# Designing an antibody against sea squirt ATG12

ATG12 is a ubiquitin-like protein involved in autophagy, and this version comes from a sea squirt (Ascidiacea). The site is a patch of strands and loops, where a lysine-rich stretch lies near exposed hydrophobic side chains and several acidic ones.

Target sequence: EDAKTEDDRPTKVDVLLRPAGDAPILKKKKWQVDSAKTVEWVVGFLRKLLKCEDSDSLFLYVNQAFAPSPDRDIGSLYECFGSDEKLVLHYAKTQAWG

Starting antibody Fv: VH: QVQLQESGPGLVKPSETLSLTCTVSGGSSDDGIQYAGWIRQPPGKGLEWIGSIDIDISDDYNPSLKSRVTISVDTSKNQFSLKMNSMTAADTAVYYCARDDDDDDDDESYWIYHYFDYWGQGTLVTVSS VL: QSALTQPPSVSGAPGQRVAISCTGSSANSRYRSLIHWYQQLPRTAPKLLIYGGNKRPSGVPDRFSGSQSGTSASLVITGLQPEDEADYFCQSSNRRRGIIVFGTGTKVTVL

Here is the predicted structure of the unmutated complex.
């Protein structure tokens, strides 16, 4: 288990971003996200992509059912909730609770 | 018709920092959000990937260079940059910027394998006293 | 770190077939990788020639073809022409690793 075998460790998570509720549809929905990025980072990134105003809300959910902690990393989410070699995340302008 | 152009100094002194900028022009779409990277080629030798960035959501670096390399993007200027610290004579090379065009995002079964379909012309960086 | 292995050179007469292998320590990866190929004419930047193992971008002649099986890939040039004299590089990528690896390069000489 040395330097060359570190190339086998996954550092990317394939993330599919889907809108929920009244959220706008993204032009690009599929992203290879660095596994160390947090939920908070992804929300911030999405706000830039969607050109959100400071007053706009944006929420992120796993399968429209579970709102992960802002400081949780994407790699950890993938390990727990990934399916078919991807992590599906839903974004919404209004808070939803499953 | 997308074009990439490297700019920066052609001569760097040992131990100093290299700074290069790649400017993307010629596109008619708002495709500034793209996977982009830096590749170098020592004279007469092969290609060595330095690192890549997909705006700020993802970045990756060649493990042998990671400790001294930073790649950044300025989407408002359609530019991305390379900073490489502690340059030595072994770092003398032609430096290319390159990018992968966007993927077909309509097919949820299709996933991304990066390659470089647009390249700059390259800029020679010589490390010498 | 590690490069994909290619023969240093291959040669052929006009009209002949040449093949370039690409093999490597990417066999150590448990995740699927795809191989892409680049042509580099003298004193120019590389140009994408084959992507996704076997697909040609628009404008690349069909005498260039790629194939991939397991840890090995091959670029084949049929009907070799003088303008095909160049360096050729393979490159790997995969969905779970962000690391890009280039091959060692092959000089194709047209006799």
């Amino acid at each position: 288990e040395d330097a060359k075998t570190e190339d086998d460790r996954p550092t990317k998570v394939d993330v599919l971003l889907r809108p929920a509720g009244d959220a706008p549809i993204l032009k690009k929905k599929k992203w290879q996200v660095d596994s160390a990025k947090t939920v908070e980072w992804v929300v911030g990134f999405l706000r830039k992509l969607l050109k959100c105003e400071d007053s706009d809300s944006l929420f992120l959910y796993v399968n429209q059912a579970f709102a992960p902690s802002p400081d949780r990393d994407i790699g950890s989410l993938y390990e727990c909730f990934g399916s078919d070699e991807k992590l599906v995340l839903h974004y919404a302008k209004t808070q939803a609770w499953g | 018709q997308v074009q990439l152009q490297e700019s920066g100094p052609g001569l760097v002194k040992p131990s100093e920092t290299l700074s290069l900028t790649c400017t993307v022009s010629g596109g008619s779409s708002d495709d500034g959000i793209q996977y982009a990277g830096w590749i170098r080629q020592p004279p007469g030798k092969g290609l060595e990937w330095i690192g890549s960035i997909d705006i700020d959501i993802s970045d990756d670096y060649n493990p042998s260079l990671k400790s001294r390399v930073t790649i950044s993007v300025d989407t408002s200027k359609n530019q991305f940059s390379l900073k490489m610290n502690s340059m030595t004579a072994a770092d003398t090379a032609v430096y290319y910027c390159a990018r992968d065009d966007d993927d077909d995002d309509d097919d949820e079964s299709y996933w991304i394998y990066h390659y470089f379909d647009y390249w700059g012309q390259g800029t020679l960086v010589t490390v010498s006293s | 770190q590690s490069a994909l292995t290619q023969p240093p050179s291959v040669s052929g007469a006009p009209g002949q077939r040449v093949a370039i292998s690409c093999t490597g320590s990417s066999a150590n990866s448990r995740y699927r990788s795809l191989i892409h190929w680049y042509q580099q004419l003298p004193r120019t930047a590389p140009k994408l020639l084959i992507y996704g193992g076997n697909k040609r971008p628009s404008g690349v002649p069909d005498r260039f073809s790629g194939s991939q099986s397991g840890t090995s890939a091959s670029l084949v040039i049929t009907g070799l022409q003088p303008e095909d004299e160049a360096d050729y590089f393979c490159q790997s990528s995969n969905r779970r690793r962000g690391i890009i690896v280039f091959g060692t390069g092959t000089k194709v000489t047209v006799l």

Every structure and binding effect here was a computational prediction, with no experimental measurements involved. Numbering runs sequentially along each chain. Antibody residues are labelled heavy or light, and unlabelled residues belong to ATG12.

In the starting model, acidic heavy-chain residues met K12, K27, K28 and K48, while heavy CDR-H2 covered W31 and F45. Light-chain arginines reached D8, D14 and E85. Each candidate was built from the best design so far and compared with it.

## Candidate 1

Heavy D102T came with light R95G and light G98H. Light R95 had formed salt bridges with D14 and E85, whereas heavy D102 only grazed K28, and light G98 grazed T11 and K12.

The candidate scored below the starting design and gave no reliable pose. Glycine cannot replace arginine's charge pairing, which made light R95G a plausible culprit.

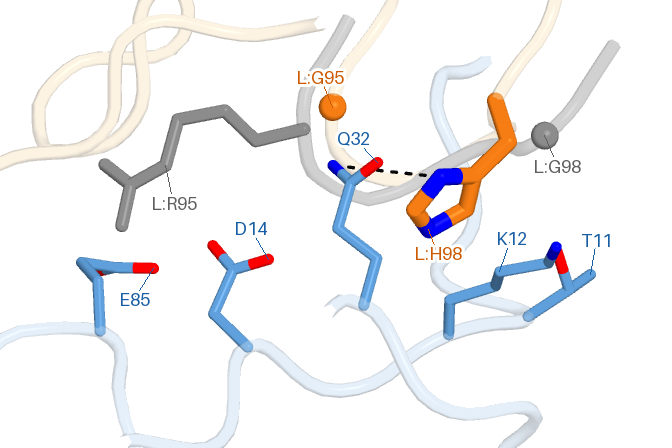
Light R95G and G98H near K12, D14 and E85, with old side chains gray, new ones orange and target residues blue. In every panel, a dashed line is a polar contact in that particular model; some don't hold up in repeat predictions, and the text doesn't count them.

## Candidate 2

Light R97K was paired with light G98T. The arginine had rested against D7 and D8 and hydrogen-bonded to the D7 backbone; the glycine sat loosely by T11 and K12.

Predicted affinity decreased, and the pose was uncertain. Lysine keeps the charge, so arginine's broader hydrogen-bonding group may have mattered, or threonine may have crowded the loop.

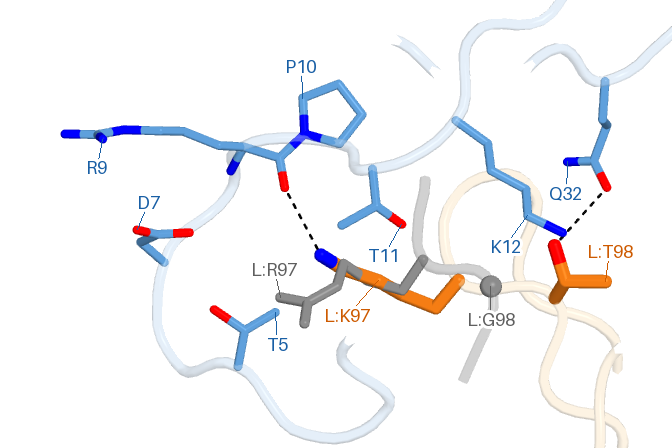
Light R97K and G98T near D7, T11 and K12.

## Candidate 3

Heavy S58I replaced a hydrogen-bond partner of K12, and light N94G removed a side chain that brushed Q32.

The pair was predicted to be very harmful, with no dependable pose. Isoleucine offers lysine no side-chain hydrogen bond, and glycine may have loosened CDR-L3.

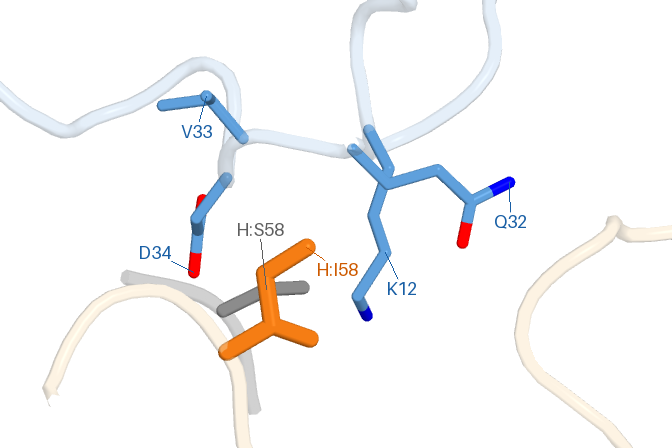
Heavy S58I beside K12, Q32 and D34.

## Candidate 4

This candidate combined heavy D102M with light S29M, Y31T and G98E. Light Y31 had leaned on P10, while the other positions made glancing contacts with K28, D8, T11 and K12.

It scored below the start and could not be placed confidently. Aromatic rings pack well against proline, so losing the tyrosine may have contributed.

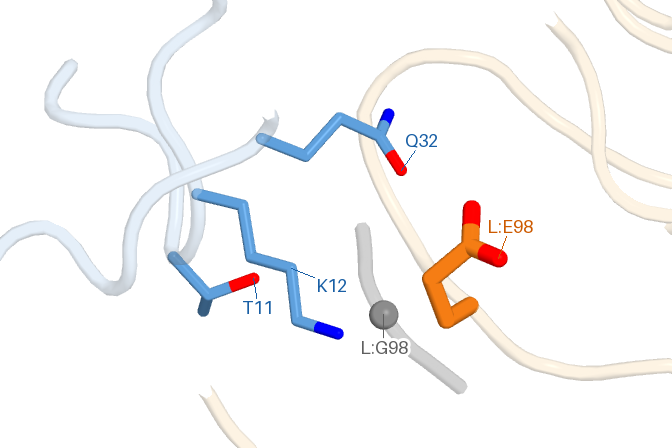
Light G98E near T11, K12 and Q32.

## Candidate 5

Heavy D105K, at a position skimming K30, joined light R95W, R96E and G98W. Both light arginines had paired with D14 and contacted E85, while light G98 lay near K12.

Predicted affinity decreased sharply, and no clear pose emerged. Repulsion was a likely factor, since the mutations put an acid near D14 and E85 and a lysine near K30.

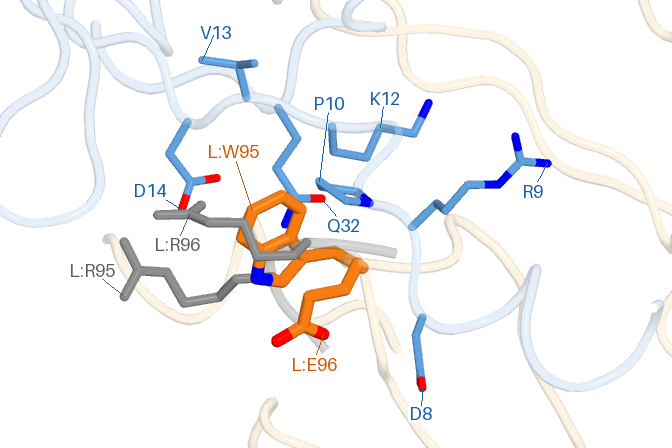
Light R96E and R95W laid onto the earlier pose, near P10, K12 and D14.

## Candidate 6

Heavy D60P, D102S and D107M accompanied light Y31N. The heavy aspartates had, respectively, paired with K12, grazed K28 and made a backbone hydrogen bond to K30. Light Y31 had contacted P10.

The result scored far below the start, without a trustworthy pose. Stripping negative charge from loops facing lysines probably hurt.

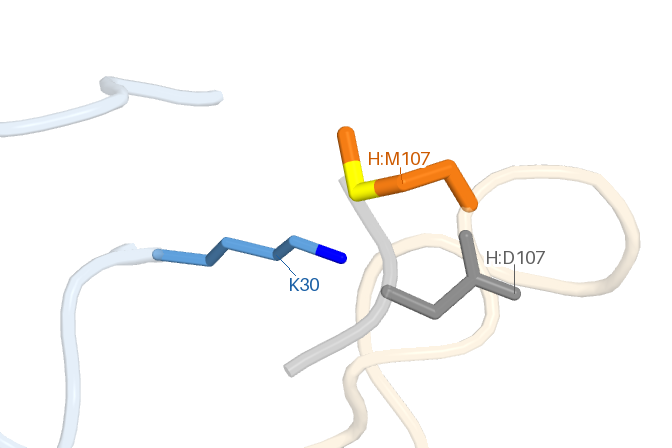
Heavy D107M beside K30.

## Candidate 7

The mutations were heavy S58R, heavy Y110S and light R97Y. The original residues had hydrogen-bonded to K12, to K30 through the backbone, and to the D7 backbone, respectively.

Together they were predicted to be harmful, and the pose was unresolved. An arginine beside K12 could have been repelled, while tyrosine gave up a positive charge near D7 and D8.

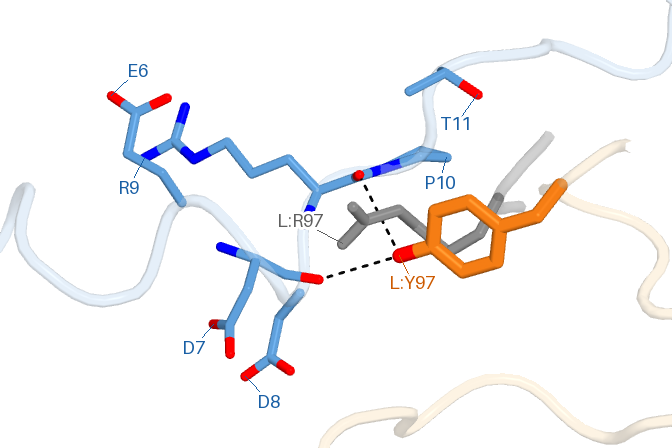
Light R97Y near D7, D8 and P10.

## Candidate 8

Heavy D105E, I112Q and H114T came with light Y31I. Heavy I112 and H114 had both hydrogen-bonded to Q32, the former through its backbone. Heavy D105 had brushed K30, and light Y31 had rested on P10.

Predicted affinity decreased. With no reliable pose the cause stayed open, though the shorter threonine might not have reached Q32.

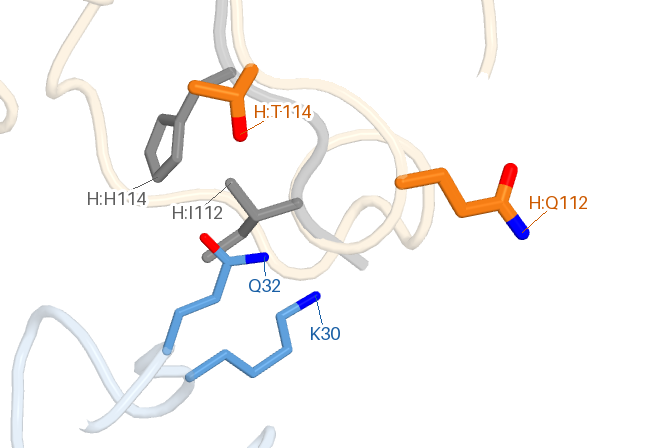
Heavy I112Q and H114T laid onto the earlier pose, beside K30 and Q32.

## Candidate 9

Heavy D105L and D107W changed two aspartates near K30, the first in slight contact and the second bonded through its backbone.

This was predicted to be strongly harmful and left the binding mode unclear. The lysine run from K27 to K30 probably suited small acids better than bulky hydrophobic groups.

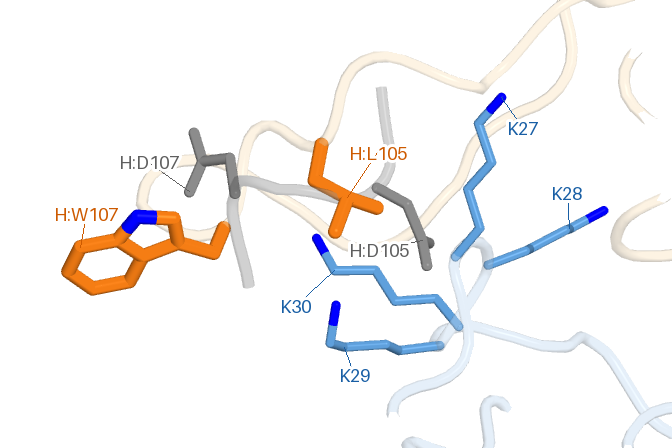
Heavy D107W and D105L along K27 to K30.

## Candidate 10

Heavy D30E, S58P, D105H and E108L were tried together. Heavy D30 had paired with K27, heavy S58 had bonded to K12, and heavy D105 had grazed K30. Heavy E108 had lain against L16 while forming a salt bridge with R18.

The candidate scored far below the start, with no convincing pose. Leucine might suit L16 but cannot pair with R18, and proline may have distorted CDR-H2.

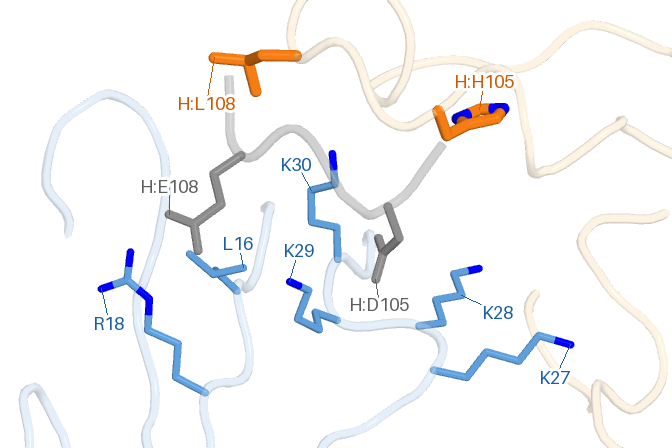
Heavy E108L and D105H laid onto the earlier pose, near L16, R18 and K30.

## Candidate 11

Heavy I33D and Y110S joined light R96I. Heavy I33 had no steady contact, and heavy Y110 had a backbone hydrogen bond to K30. Light R96 had engaged P10, D14, Y78 and E85, with backbone bonds to T11 and K12.

Predicted affinity increased, making this the best design so far. The pose shifted: heavy D33 took over the K28 salt bridge from heavy D54, and heavy S110 added a hydrogen bond to K30. Light I96 kept the P10 contact and backbone pairing, suggesting that arginine's charge was dispensable there.

Heavy I112 gained contact with D14, while heavy I55 left W31 and heavy D56 left W41. No mutation could take sole credit, and heavy Y110S had also appeared in the lower-scoring candidate 7.

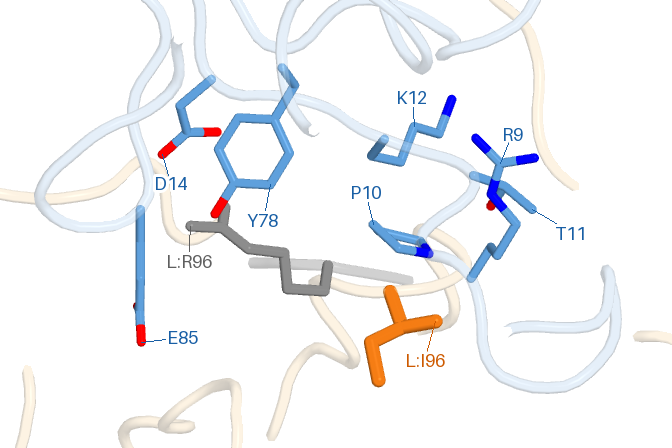
Light R96I near P10, T11, K12 and D14.

## Candidate 12

Heavy I112L was paired with light R32D. The isoleucine had nestled among D14, K30, W31 and Q32, with a backbone bond to D14. The arginine had just reached E85.

The pair scored far below candidate 11 and lacked a credible pose. Aspartate may have repelled E85, or leucine's different branching may have fitted poorly.

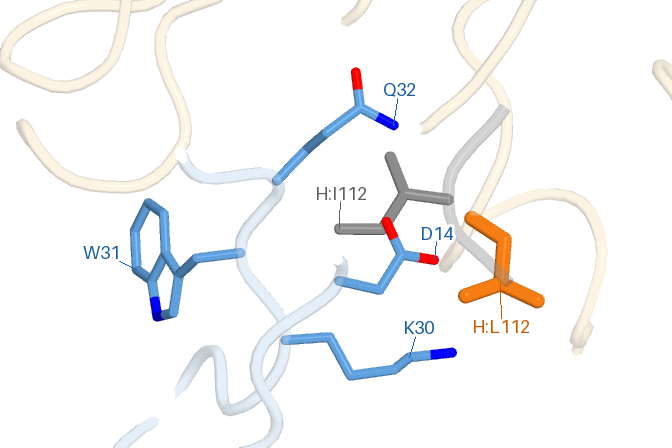
Heavy I112L laid onto the earlier pose, among D14, K30, W31 and Q32.

## Candidate 13

Heavy D56E and S110Y came with light R30L and Y31R. Heavy D56 had paired with K48, and heavy S110 had bonded to K30. Light R30 had skimmed Y78 and E85, while light Y31 lay against P10 and E85.

Predicted affinity fell steeply, and the pose became uncertain. Restoring tyrosine removed the serine that bonded to K30, but the other mutations could equally have been responsible.

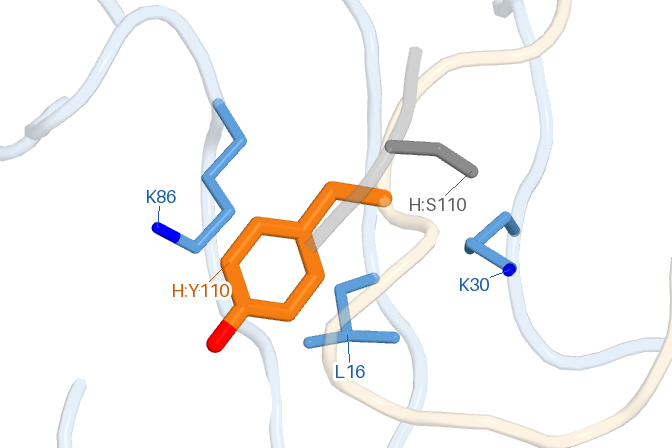
Heavy S110Y near L16, K30 and K86.

## Candidate 14

Heavy I57Y enlarged a residue resting on W31 and F45, and heavy S110D replaced the serine bonded to K30.

The combination was predicted to be very harmful, with no dependable pose. Aspartate would seem compatible with lysine, so crowding by tyrosine was a plausible, unproven explanation.

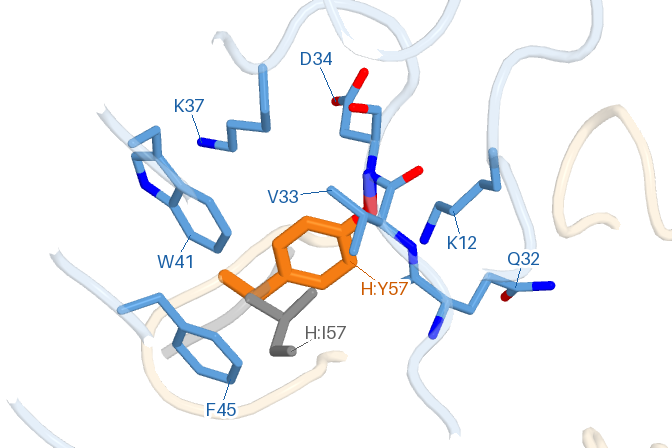
Heavy I57Y near V33, W41 and F45.

## Candidate 15

Heavy I57V and I112V each trimmed an isoleucine, the first against W31 and F45 and the second among D14, K30, W31 and Q32.

This scored above candidate 11 and became the best design so far. Both valines kept their predecessors' contacts. Heavy D105 gained a salt bridge to K30 and heavy E108 reached K29, although heavy D33 lost its bridge to K28. Smaller side chains with the same beta-branching may have let the loops settle more comfortably.

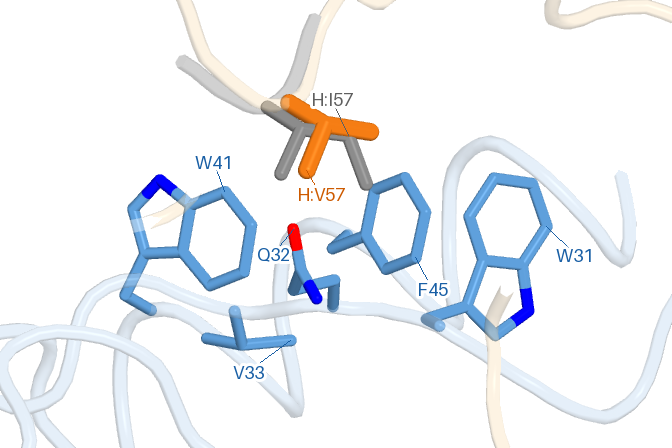
Heavy I57V beside W31, V33 and F45.

## Candidate 16

Heavy D54Q, D103P, W111P and Y115S were introduced together. Heavy W111 had contacted E85 and bonded to the D84 backbone, and heavy D103 had grazed K27. The other two had no steady contacts.

The set was predicted to be helpful and was carried forward. Heavy Q54 settled against W31, while heavy P111 only brushed D14 and K30, and heavy P103 and S115 made no lasting contact.

Heavy D102 and D105 now lay against K28, and heavy D104 made a backbone bond to K30. The heavy S58 bond to K12, heavy D105 bridge to K30 and heavy E108 contact with K29 were lost. The prolines may have shaped CDR-H3 to follow the lysines, though their effect was not isolated.

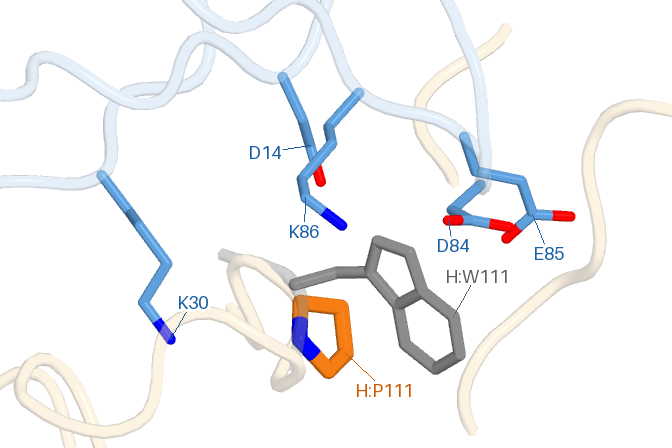
Heavy W111P near D14, K30, D84 and E85.

## Candidate 17

Heavy S29V and D59T changed positions without steady contacts, while heavy H114Y replaced a histidine resting against Q32.

Predicted affinity decreased relative to candidate 16. The tyrosine hydrogen-bonded to D14 and Q32, but heavy V112 lost its backbone bond to D14. Heavy D102 and D105 also lost packing against K28 and K30. The larger ring may have displaced the loop.

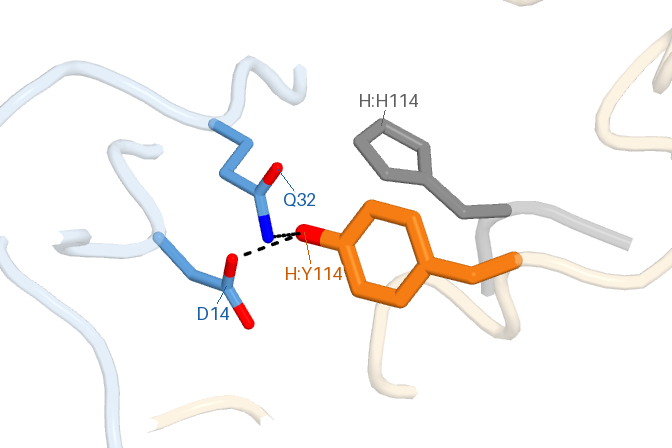
Heavy H114Y beside D14 and Q32.

## Candidate 18

Heavy H114Y, at the Q32 contact, was combined with heavy G32A and light P57A, both at positions without steady target contacts.

The candidate scored far below candidate 16, and neither alanine engaged the target. Tyrosine again bonded to D14 and Q32, and heavy V57 reached V33. However, heavy D102 lost its K28 contacts and heavy D105 its packing against K30. The recurring pattern suggested that tyrosine's local gains disturbed CDR-H3, although it was never tested alone.

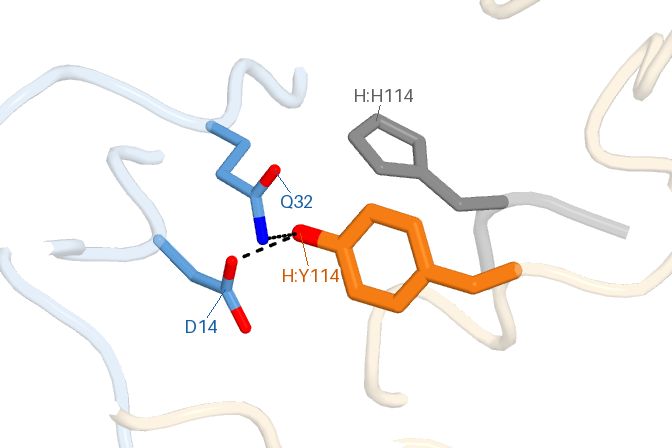
Heavy H114Y with D14 and Q32.

## What the predictions favored

Candidate 16 was the best overall, scoring far above the start with a moderately confident predicted interface. It carried heavy I33D, D54Q, I57V, D103P, Y110S, W111P, I112V and Y115S, plus light R96I.

Final sequence: VH: QVQLQESGPGLVKPSETLSLTCTVSGGSSDDGDQYAGWIRQPPGKGLEWIGSIQIDVSDDYNPSLKSRVTISVDTSKNQFSLKMNSMTAADTAVYYCARDDDPDDDDESSPVYHSFDYWGQGTLVTVSS VL: QSALTQPPSVSGAPGQRVAISCTGSSANSRYRSLIHWYQQLPRTAPKLLIYGGNKRPSGVPDRFSGSQSGTSASLVITGLQPEDEADYFCQSSNRIRGIIVFGTGTKVTVL

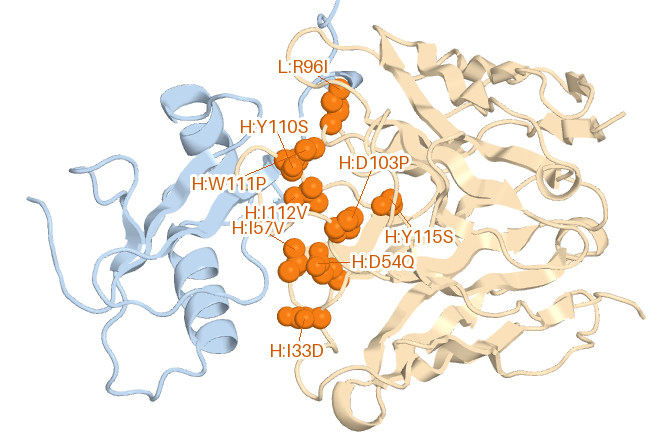
The final complex, with the target pale blue, the antibody pale orange and side chains differing from the start as orange spheres.

The predictions favored acids facing the target's basic residues: heavy D31 at K27, heavy D102 and D105 along K28 to K30, heavy D56 at K48, heavy D60 at K12 and heavy E108 at R18. Opposite the acidic patch, they favored arginines, with light R30 at E79, light R32 at E85 and light R95 at D14 and E85.

Between these charged regions, compact side chains fared best. Heavy V57 covered W31 and F45, heavy V112 fitted among D14, K30 and W31, and heavy Q54 and H114 rested on W31 and Q32. Backbone hydrogen bonds tied heavy D104, D107 and S110 to K30 and light R95 and I96 to K12 and T11. Light Y31 supplied a ring against P10 and Y78, while light R97 bonded to the E6 and R9 backbones.

Because mutations always came in groups, the warnings remained tentative. The predictions argued against placing like charges together, removing the CDR-H3 acids that contact the lysines, filling light G98, or putting tyrosine at heavy 57 or 114.